Minibinder mutations against a YwqK family antitoxin

The target is a bacterial toxin-antitoxin system antitoxin of the YwqK family, or possibly one domain of it.

Target sequence: MIRTIIKAMALIAICISSDQEIFFINHLVEKNGAYFRPITNEPVIGEVYRYFGHDRSNHSEFVGIIDHKGKNGTWTRWWENGNKKSKGSYVNSVRHGFWTEWKKDGNKYAEMLYKNGKIIQLKNCEKENCDEIMEQ

Starting binder sequence: MSEEELVALVVYLQEEGGLSRREAIRAVAKAFGLRPPDDDDDDEPPDKAIYELELALNKVEAAQ

Backbone model:
């Protein structure tokens, strides 16, 4: 109860004092890797979260950040059941580095290495052991 | 259909069909009932065969 109120107050304070808005991916339109507000079609810049169920105040997870150069930093996508769907990094909306994707049941689907948006290594977790970290 | 045949089909669609690489991959994916990488508003990952196709295409480009 108190921690929930403190989190809500912190989010309100961040919104008031920040140059960036907070968005929920549940309501955004994704087009060619960019996100847009559904009514105004304005491009999204800010922090992106996902909520589960009907109440966005009680259970949400961080997805990633969009700045003026696009998607940057670690991005996490989520299945509707709360399991991870994908995780990896973007540099200016371009996938870079190690990426992991999971099936809805929580088991790994693939591990990939991206360089400048191009996949250069792929490990198929249905045929291979994905407990090991892929190297360059 | 083999990976080599899929690569050839993508290349054909680009060179003869005038499609971008992205458009060609999407067309091949749809023709074979595979989930494409850029399906709008779809949070599901593409089929693994699409990742394999992209990797194979990148290797062909690097060999040019």
């Amino acid at each position: 109860m108190i921690r929930t109120i403190i989190k809500a107050m912190a989010l309100i304070a961040i919104c008031i004092s920040s140059d960036q808005e907070i968005f929920f991916i549940n309501h955004l339109v994704e087009k060619n890797g960019a996100y847009f507000r559904p009514i105004t079609n304005e491009p999204v810049i800010g922090e992106v979260y996902r909520y589960f169920g009907h109440d966005r105040s009680n259970h949400s997870e961080f997805v990633g950040i969009i700045d003026h150069k696009g998607k940057n930093g670690t991005w996490t996508r989520w299945w509707e059941n709360g399991n991870k769907k994908s995780k990896g990094s973007y540099v200016n909306s371009v996938r870079h580095g190690f990426w992991t994707e999971w099936k809805k049941d929580g088991n790994k689907y693939a591990e990939m290495l991206y360089k400048n948006g191009k996949i250069i290594q792929l490990k198929n977790c249905e045929k291979e052991n994905c407990d090991e970290i892929m190297e360059q | 259909m083999s990976e080599e045949e899929l690569v050839a089909l993508v290349v054909y669609l680009q060179e003869e069909g005038g499609l971008s690489r992205r458009e060609a991959i999407r067309a091949v994916a749809k023709a074979f009932g595979l989930r494409p990488p850029d399906d709008d508003d779809d949070d599901e990952p593409p089929d693994k065969a699409i990742y394999e196709l992209e990797l194979a295409l990148n290797k062909v480009e690097a060999a040019q």

All structures and binding effects here are computed estimates that only experiments could confirm.

The first variant changes K to E at position 48, in the binder's third helix, and is computed to be neutral. The starting design has no reliable placement on the target, whereas E48 hydrogen bonds to target N124 and, through its backbone, to Y109. It also lies near target E126, and repulsion between the two acids may offset those bonds. The starting design remains the parent, the best design so far.

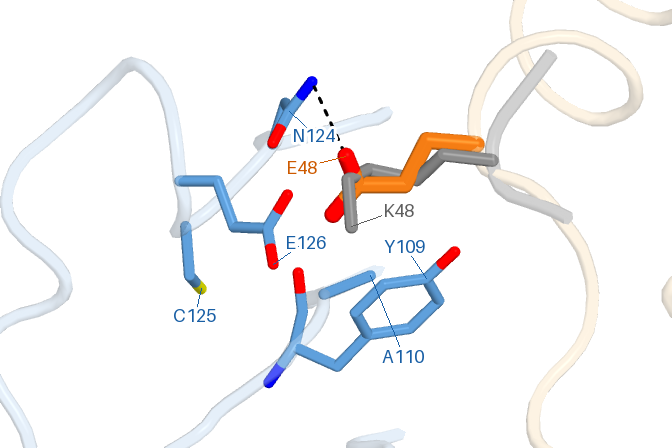
K to E at position 48 (old side chain gray, new one orange), with target residues including Y109, N124 and E126 in blue. Throughout, dashed lines are the polar contacts of just the one model drawn; only those that persist from model to model count as bonds in the text.

Changing E to S at position 52, a turn further along, is predicted to leave binding unchanged. The binder finds no dependable position with either residue, so contacts offer no explanation, and the parent stays.

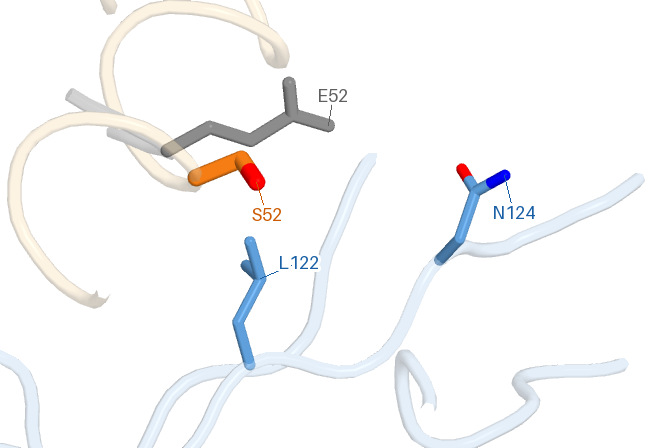
E to S at position 52, with target L122 and N124.

L to Y at position 55, in the same helix, is computed to be unfavorable. The complex is uncertain both before and after, so the loss cannot be traced to any contact. L55 is retained.

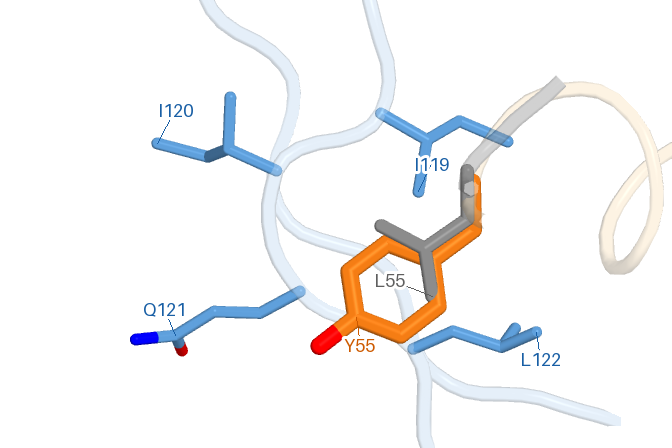
L to Y at position 55, with target I119, I120, Q121 and L122.

Replacing K with F at position 48 is predicted to boost binding greatly. The binder now has a defined placement, with the F48 backbone hydrogen bonded to target Y109 and the ring lying against A110, L122, K123 and N124. E48 makes the same backbone bond, so the gain probably comes from covering this partly hydrophobic strand surface with a large, uncharged side chain. This variant becomes the parent.

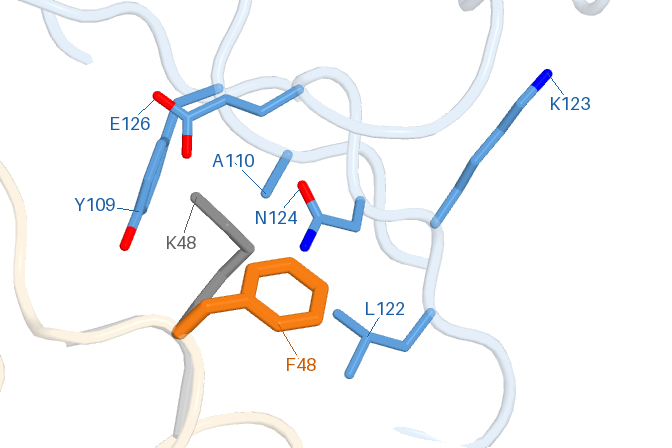
K to F at position 48, with target Y109, A110, L122, K123 and N124.

P to A at position 46, in the loop leading into the third helix, is computed to be strongly unfavorable. The backbone of P46 hydrogen bonds to target Y109, while with A46 the whole placement becomes uncertain. Proline restricts backbone rotation and may hold the loop in a shape that suits the target. P46 stays.

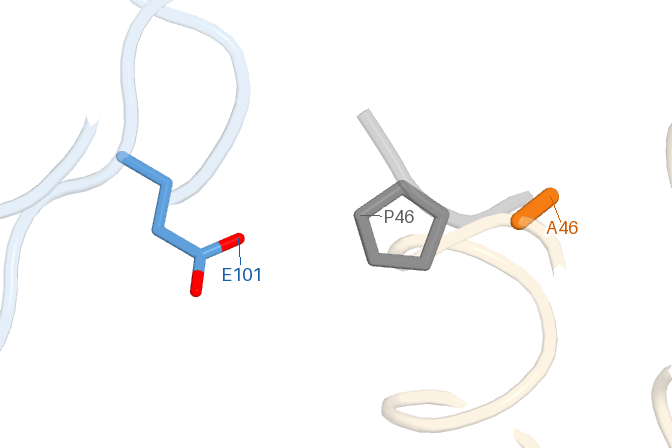
P to A at position 46, overlaid on the parent's pose, with target E101.

Next door, P to L at position 45 is predicted to boost binding. P45 touches target W79 and Y109, and L45 keeps both while reaching K85, E101 and K103. The longer side chain plausibly fills more of the space between the aromatic rings and the carbon stems of the charged residues. Binder D43 moves near the like-charged target E80, but the variant still becomes the parent.

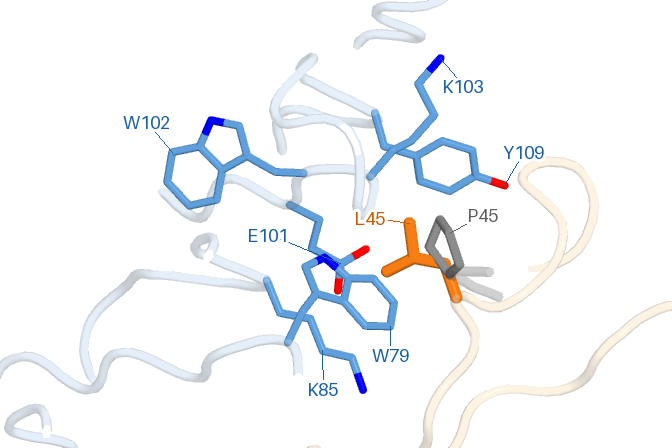
P to L at position 45, with target W79, K85, E101, K103 and Y109.

Together, F to M at position 48 and Y to I at position 51 are computed to be neutral. M48 keeps the backbone bond to target Y109 and stays against L122 and N124. Y51, also in the third helix, hydrogen bonds to target E101 and rests on M112, I119 and L122, whereas the shorter I51 reaches only L122. The contacts do not explain why this loss costs so little. Neither mutation is kept.

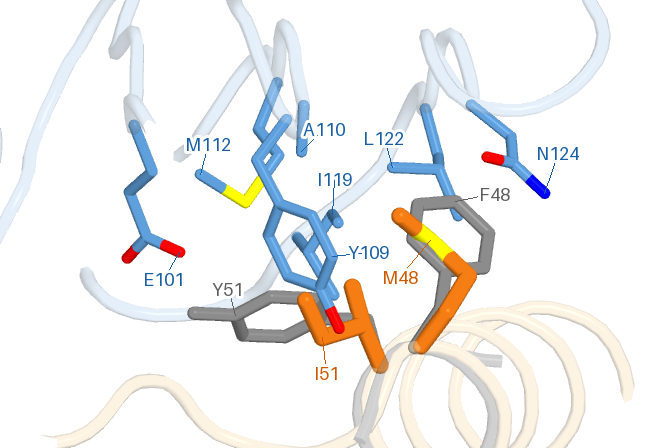
Y to I at position 51 and F to M at position 48, with target E101, Y109, M112, I119 and L122.

On its own, F to M at position 48 is predicted to make no real difference to binding. M48 covers target Y109, A110, L122 and N124, much the same surface as F48, and preserves the backbone bond. The site seems to need hydrophobic bulk more than an aromatic ring. The parent keeps F48.

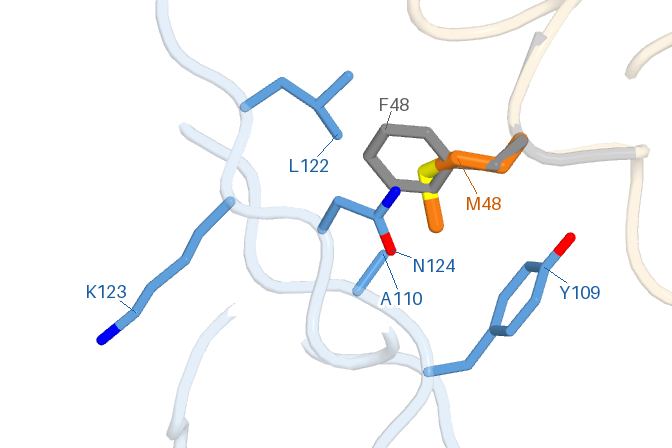
F to M at position 48, with target Y109, A110, L122 and N124.

D to T at position 41, in the binder's acidic loop, is computed to be neutral. D41 forms a salt bridge with target R77, and T41 has no lasting contact. Neighboring aspartates may supply enough negative charge to make this bridge dispensable. The parent is unchanged.

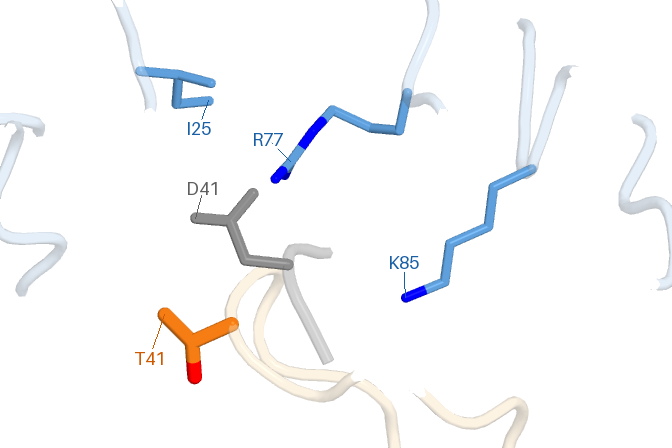
D to T at position 41, with target I25, R77 and K85.

F to E at position 48 is predicted to diminish binding sharply. The backbone bond to target Y109 survives, but the side chain leaves A110, L122 and K123 and touches only N124. With F and M performing alike and both K and E faring poorly, the likely lesson is that this surface wants nonpolar cover. F48 stays.

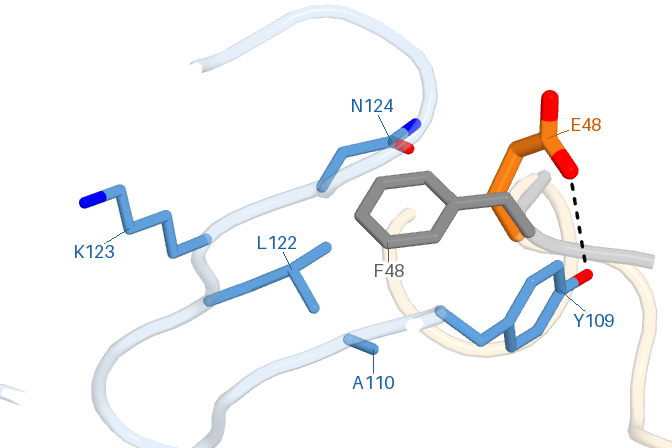
F to E at position 48, with target Y109, A110, L122, K123 and N124.

Further down the third helix, N to T at position 58 is computed to be favorable. Both residues hydrogen bond to the backbone of target I119, but N58 leans on K118 while T58 sits against I119 itself. Threonine offers a hydroxyl for the bond and a methyl group for the nonpolar neighbor, which may explain the gain. Binder R21 also comes into contact with K118. This variant is the new parent.

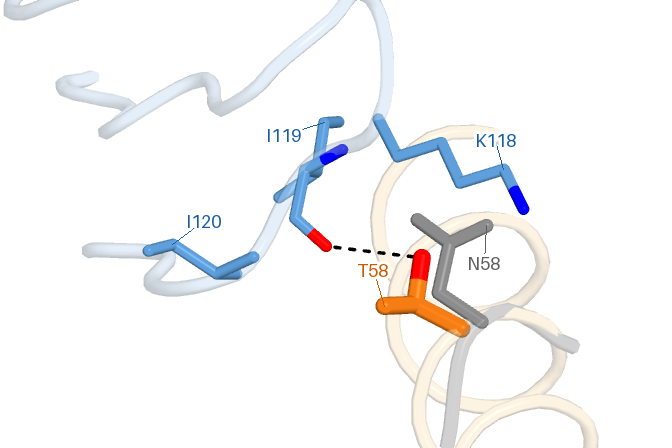
N to T at position 58, with target K118, I119 and I120.

Combining D to W at position 42 with E to W at position 61 is predicted to diminish binding greatly. In the parent, the backbone of loop residue D42 hydrogen bonds to target K85, and E61, near the helix end, forms a salt bridge with K118. With both tryptophans, the binder can no longer be placed reliably. Lost charge or added bulk could be responsible, and neither mutation can be blamed individually. Both are discarded.

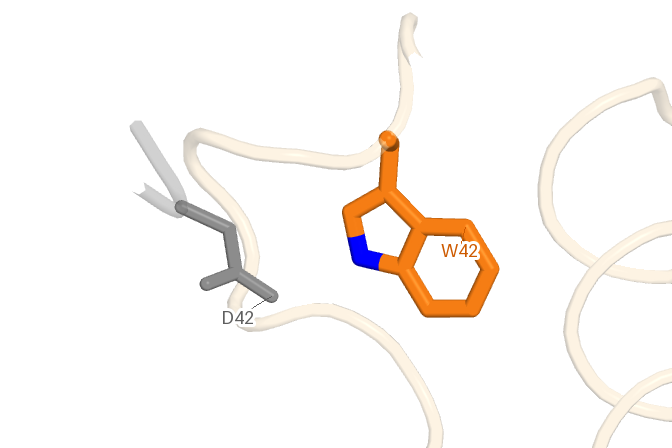
D to W at position 42, overlaid on the parent's pose.

L to I at position 55 is computed to be unfavorable. L55 rests on target I119 and I120, and I55 also reaches Q121 and L122, so the contacts do not account for the decline. One possibility is that isoleucine, which branches close to the backbone, suits the helix less well. L55 remains.

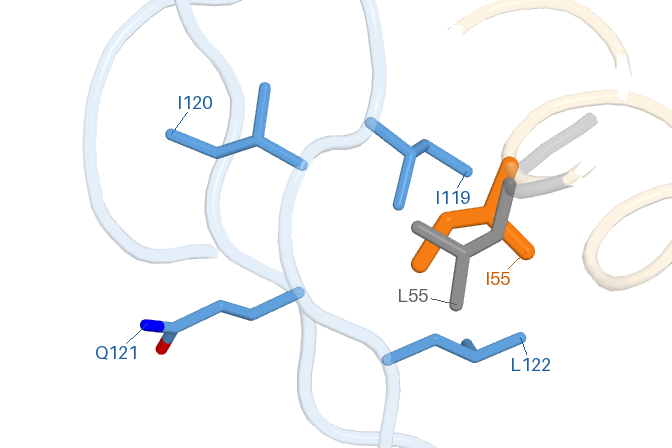
L to I at position 55, with target I119, I120, Q121 and L122.

Swapping D for A at position 40, in the acidic loop, is predicted to have little effect on binding. D40 forms a salt bridge with target R77 but also lies against the like-charged E30, whereas A40 only grazes R77 and K85. Removing an attraction and a repulsion together may roughly cancel out. The parent stays.

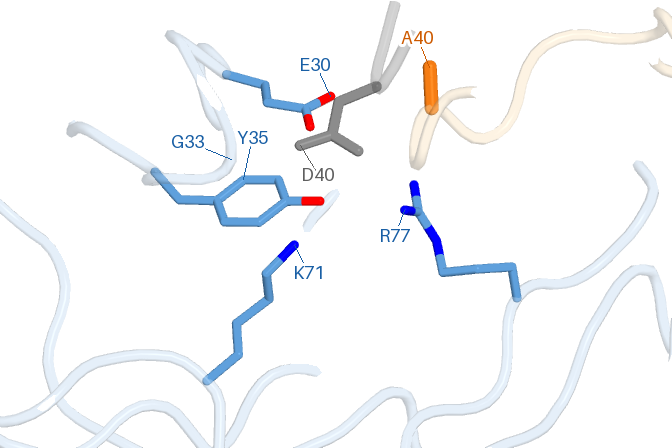
D to A at position 40, with target E30, Y35, K71 and R77.

E to N at position 54, in the third helix, is computed to be neutral. Both side chains touch target I119, and N54 adds a hydrogen bond to its backbone. That bond may merely replace one to water, and the mutation is not kept.

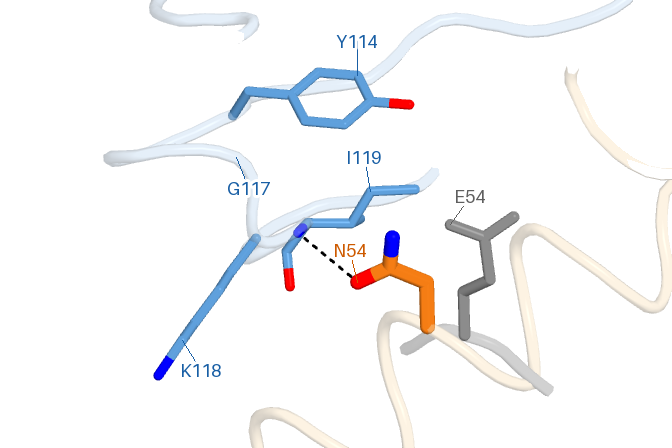
E to N at position 54, with target Y114, G117, K118 and I119.

P to K at position 46 is predicted to diminish binding severely. K46 still makes the backbone bond to target Y109, but binder L45 loses its hold on K85 and E101. Since A also fares badly here, the proline ring probably matters for shaping the loop and positioning its neighbors. P46 is retained.

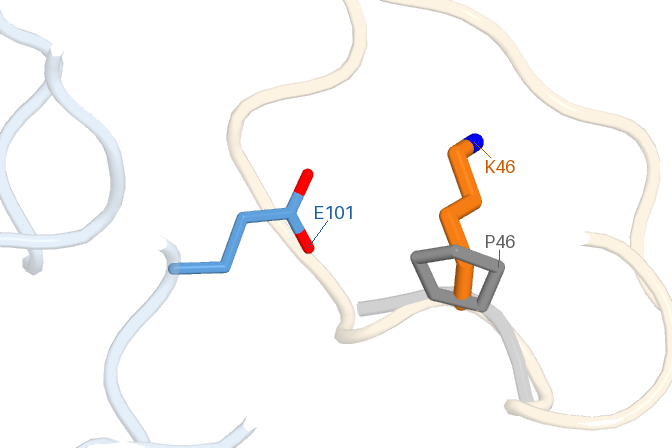
P to K at position 46, with target E101.

The pairing of F to M at position 48 with L to F at position 55 is computed to be favorable. M48 keeps the backbone bond and lies on target Y109, A110 and N124. F55 extends beyond L55's partners, I119 and I120, to Q121 and L122. The loop also shifts, with binder D39 gaining hydrogen bonds to target R77 and Y90 as D42 loses its bond to K85.

M48 alone is neutral in an earlier parent, which points to F55, although F55 is not tested alone. I55 reaches the same residues and does worse, so the shape of the flat ring may be what counts. The similar Y55 is unfavorable, but it carries a hydroxyl and is tested only in the unanchored starting design. Both mutations are carried forward.

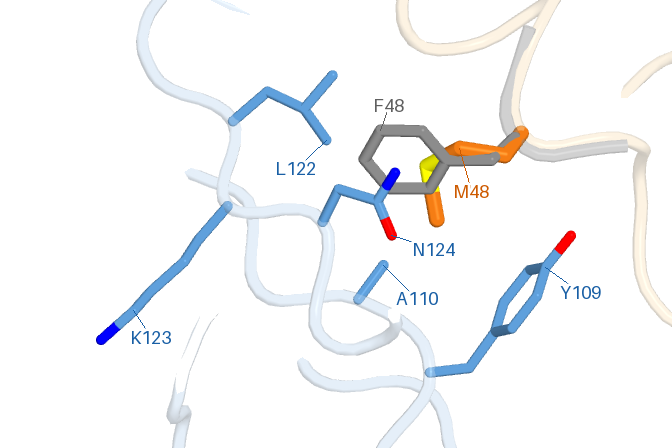
F to M at position 48, with target Y109, A110, L122, K123 and N124.

In this new parent, E to N at position 54 is predicted to leave binding about the same. N54 keeps the contact with target I119 and adds hydrogen bonds to the backbone of G117 and I119. Meanwhile, binder D38 takes over from D39 at target Y90, suggesting that the acidic loop has several comparable arrangements. E54 stays.

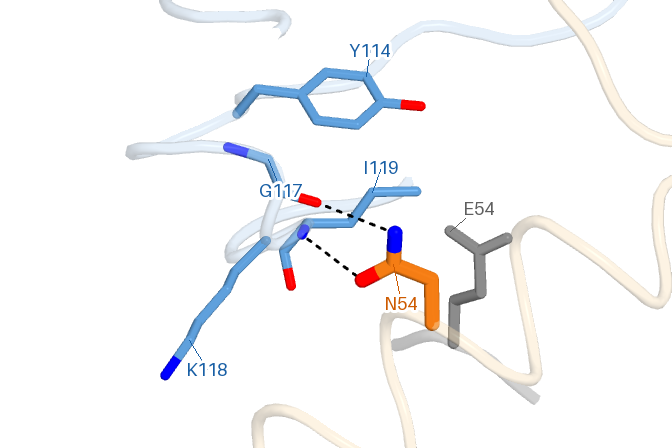
E to N at position 54, with target Y114, G117, K118 and I119.

R to N at position 22, in the binder's second helix, is computed to be neutral. Neither residue makes a persistent contact with the target, which likely explains the indifference. The parent is unchanged.

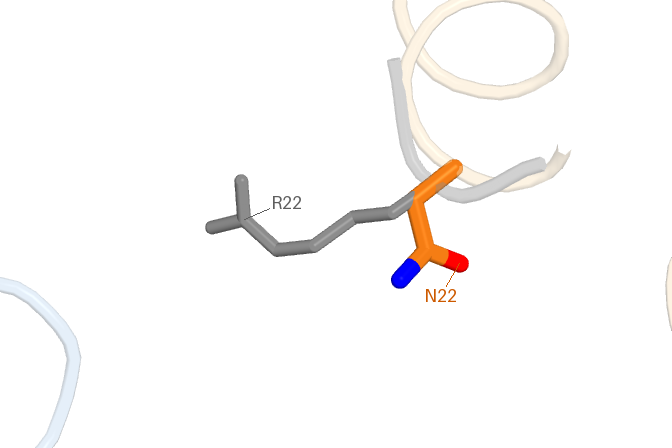
R to N at position 22.

The best design overall carries L45, M48, F55 and T58. It is predicted to bind far better than the starting design, and its modelled interface is well defined.

Final binder sequence: MSEEELVALVVYLQEEGGLSRREAIRAVAKAFGLRPPDDDDDDELPDMAIYELEFALTKVEAAQ

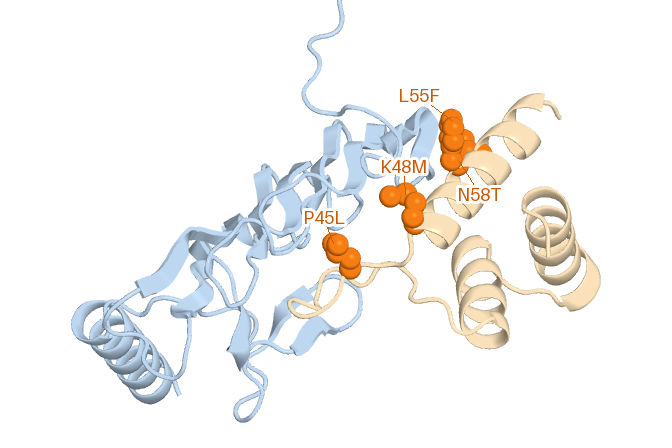
The final complex, with the target pale blue, the binder pale orange and side chains that differ from the start as orange spheres.

The predictions favor a binder that lays hydrophobic side chains along the target's strands at Y109, A110 and I119 through N124. Position 48 wants a large nonpolar residue, F or M. At position 55 they favor F, at least alongside M48, and at position 58 they favor T, which both hydrogen bonds to target I119 and touches it. In the loop, they favor L45 against target W79 and Y109, followed by a rigid P46.

Binder Y51 lies in the interface but tolerates I alongside M48. The acidic loop faces target R50, K71, R77 and R95, yet D40 or D41 can be replaced singly at little predicted cost, and extra hydrogen bonds from position 54 bring no computed gain. The changes to avoid are K or E at position 48, loss of P46, I and perhaps Y at position 55, and tryptophans at positions 42 and 61 together.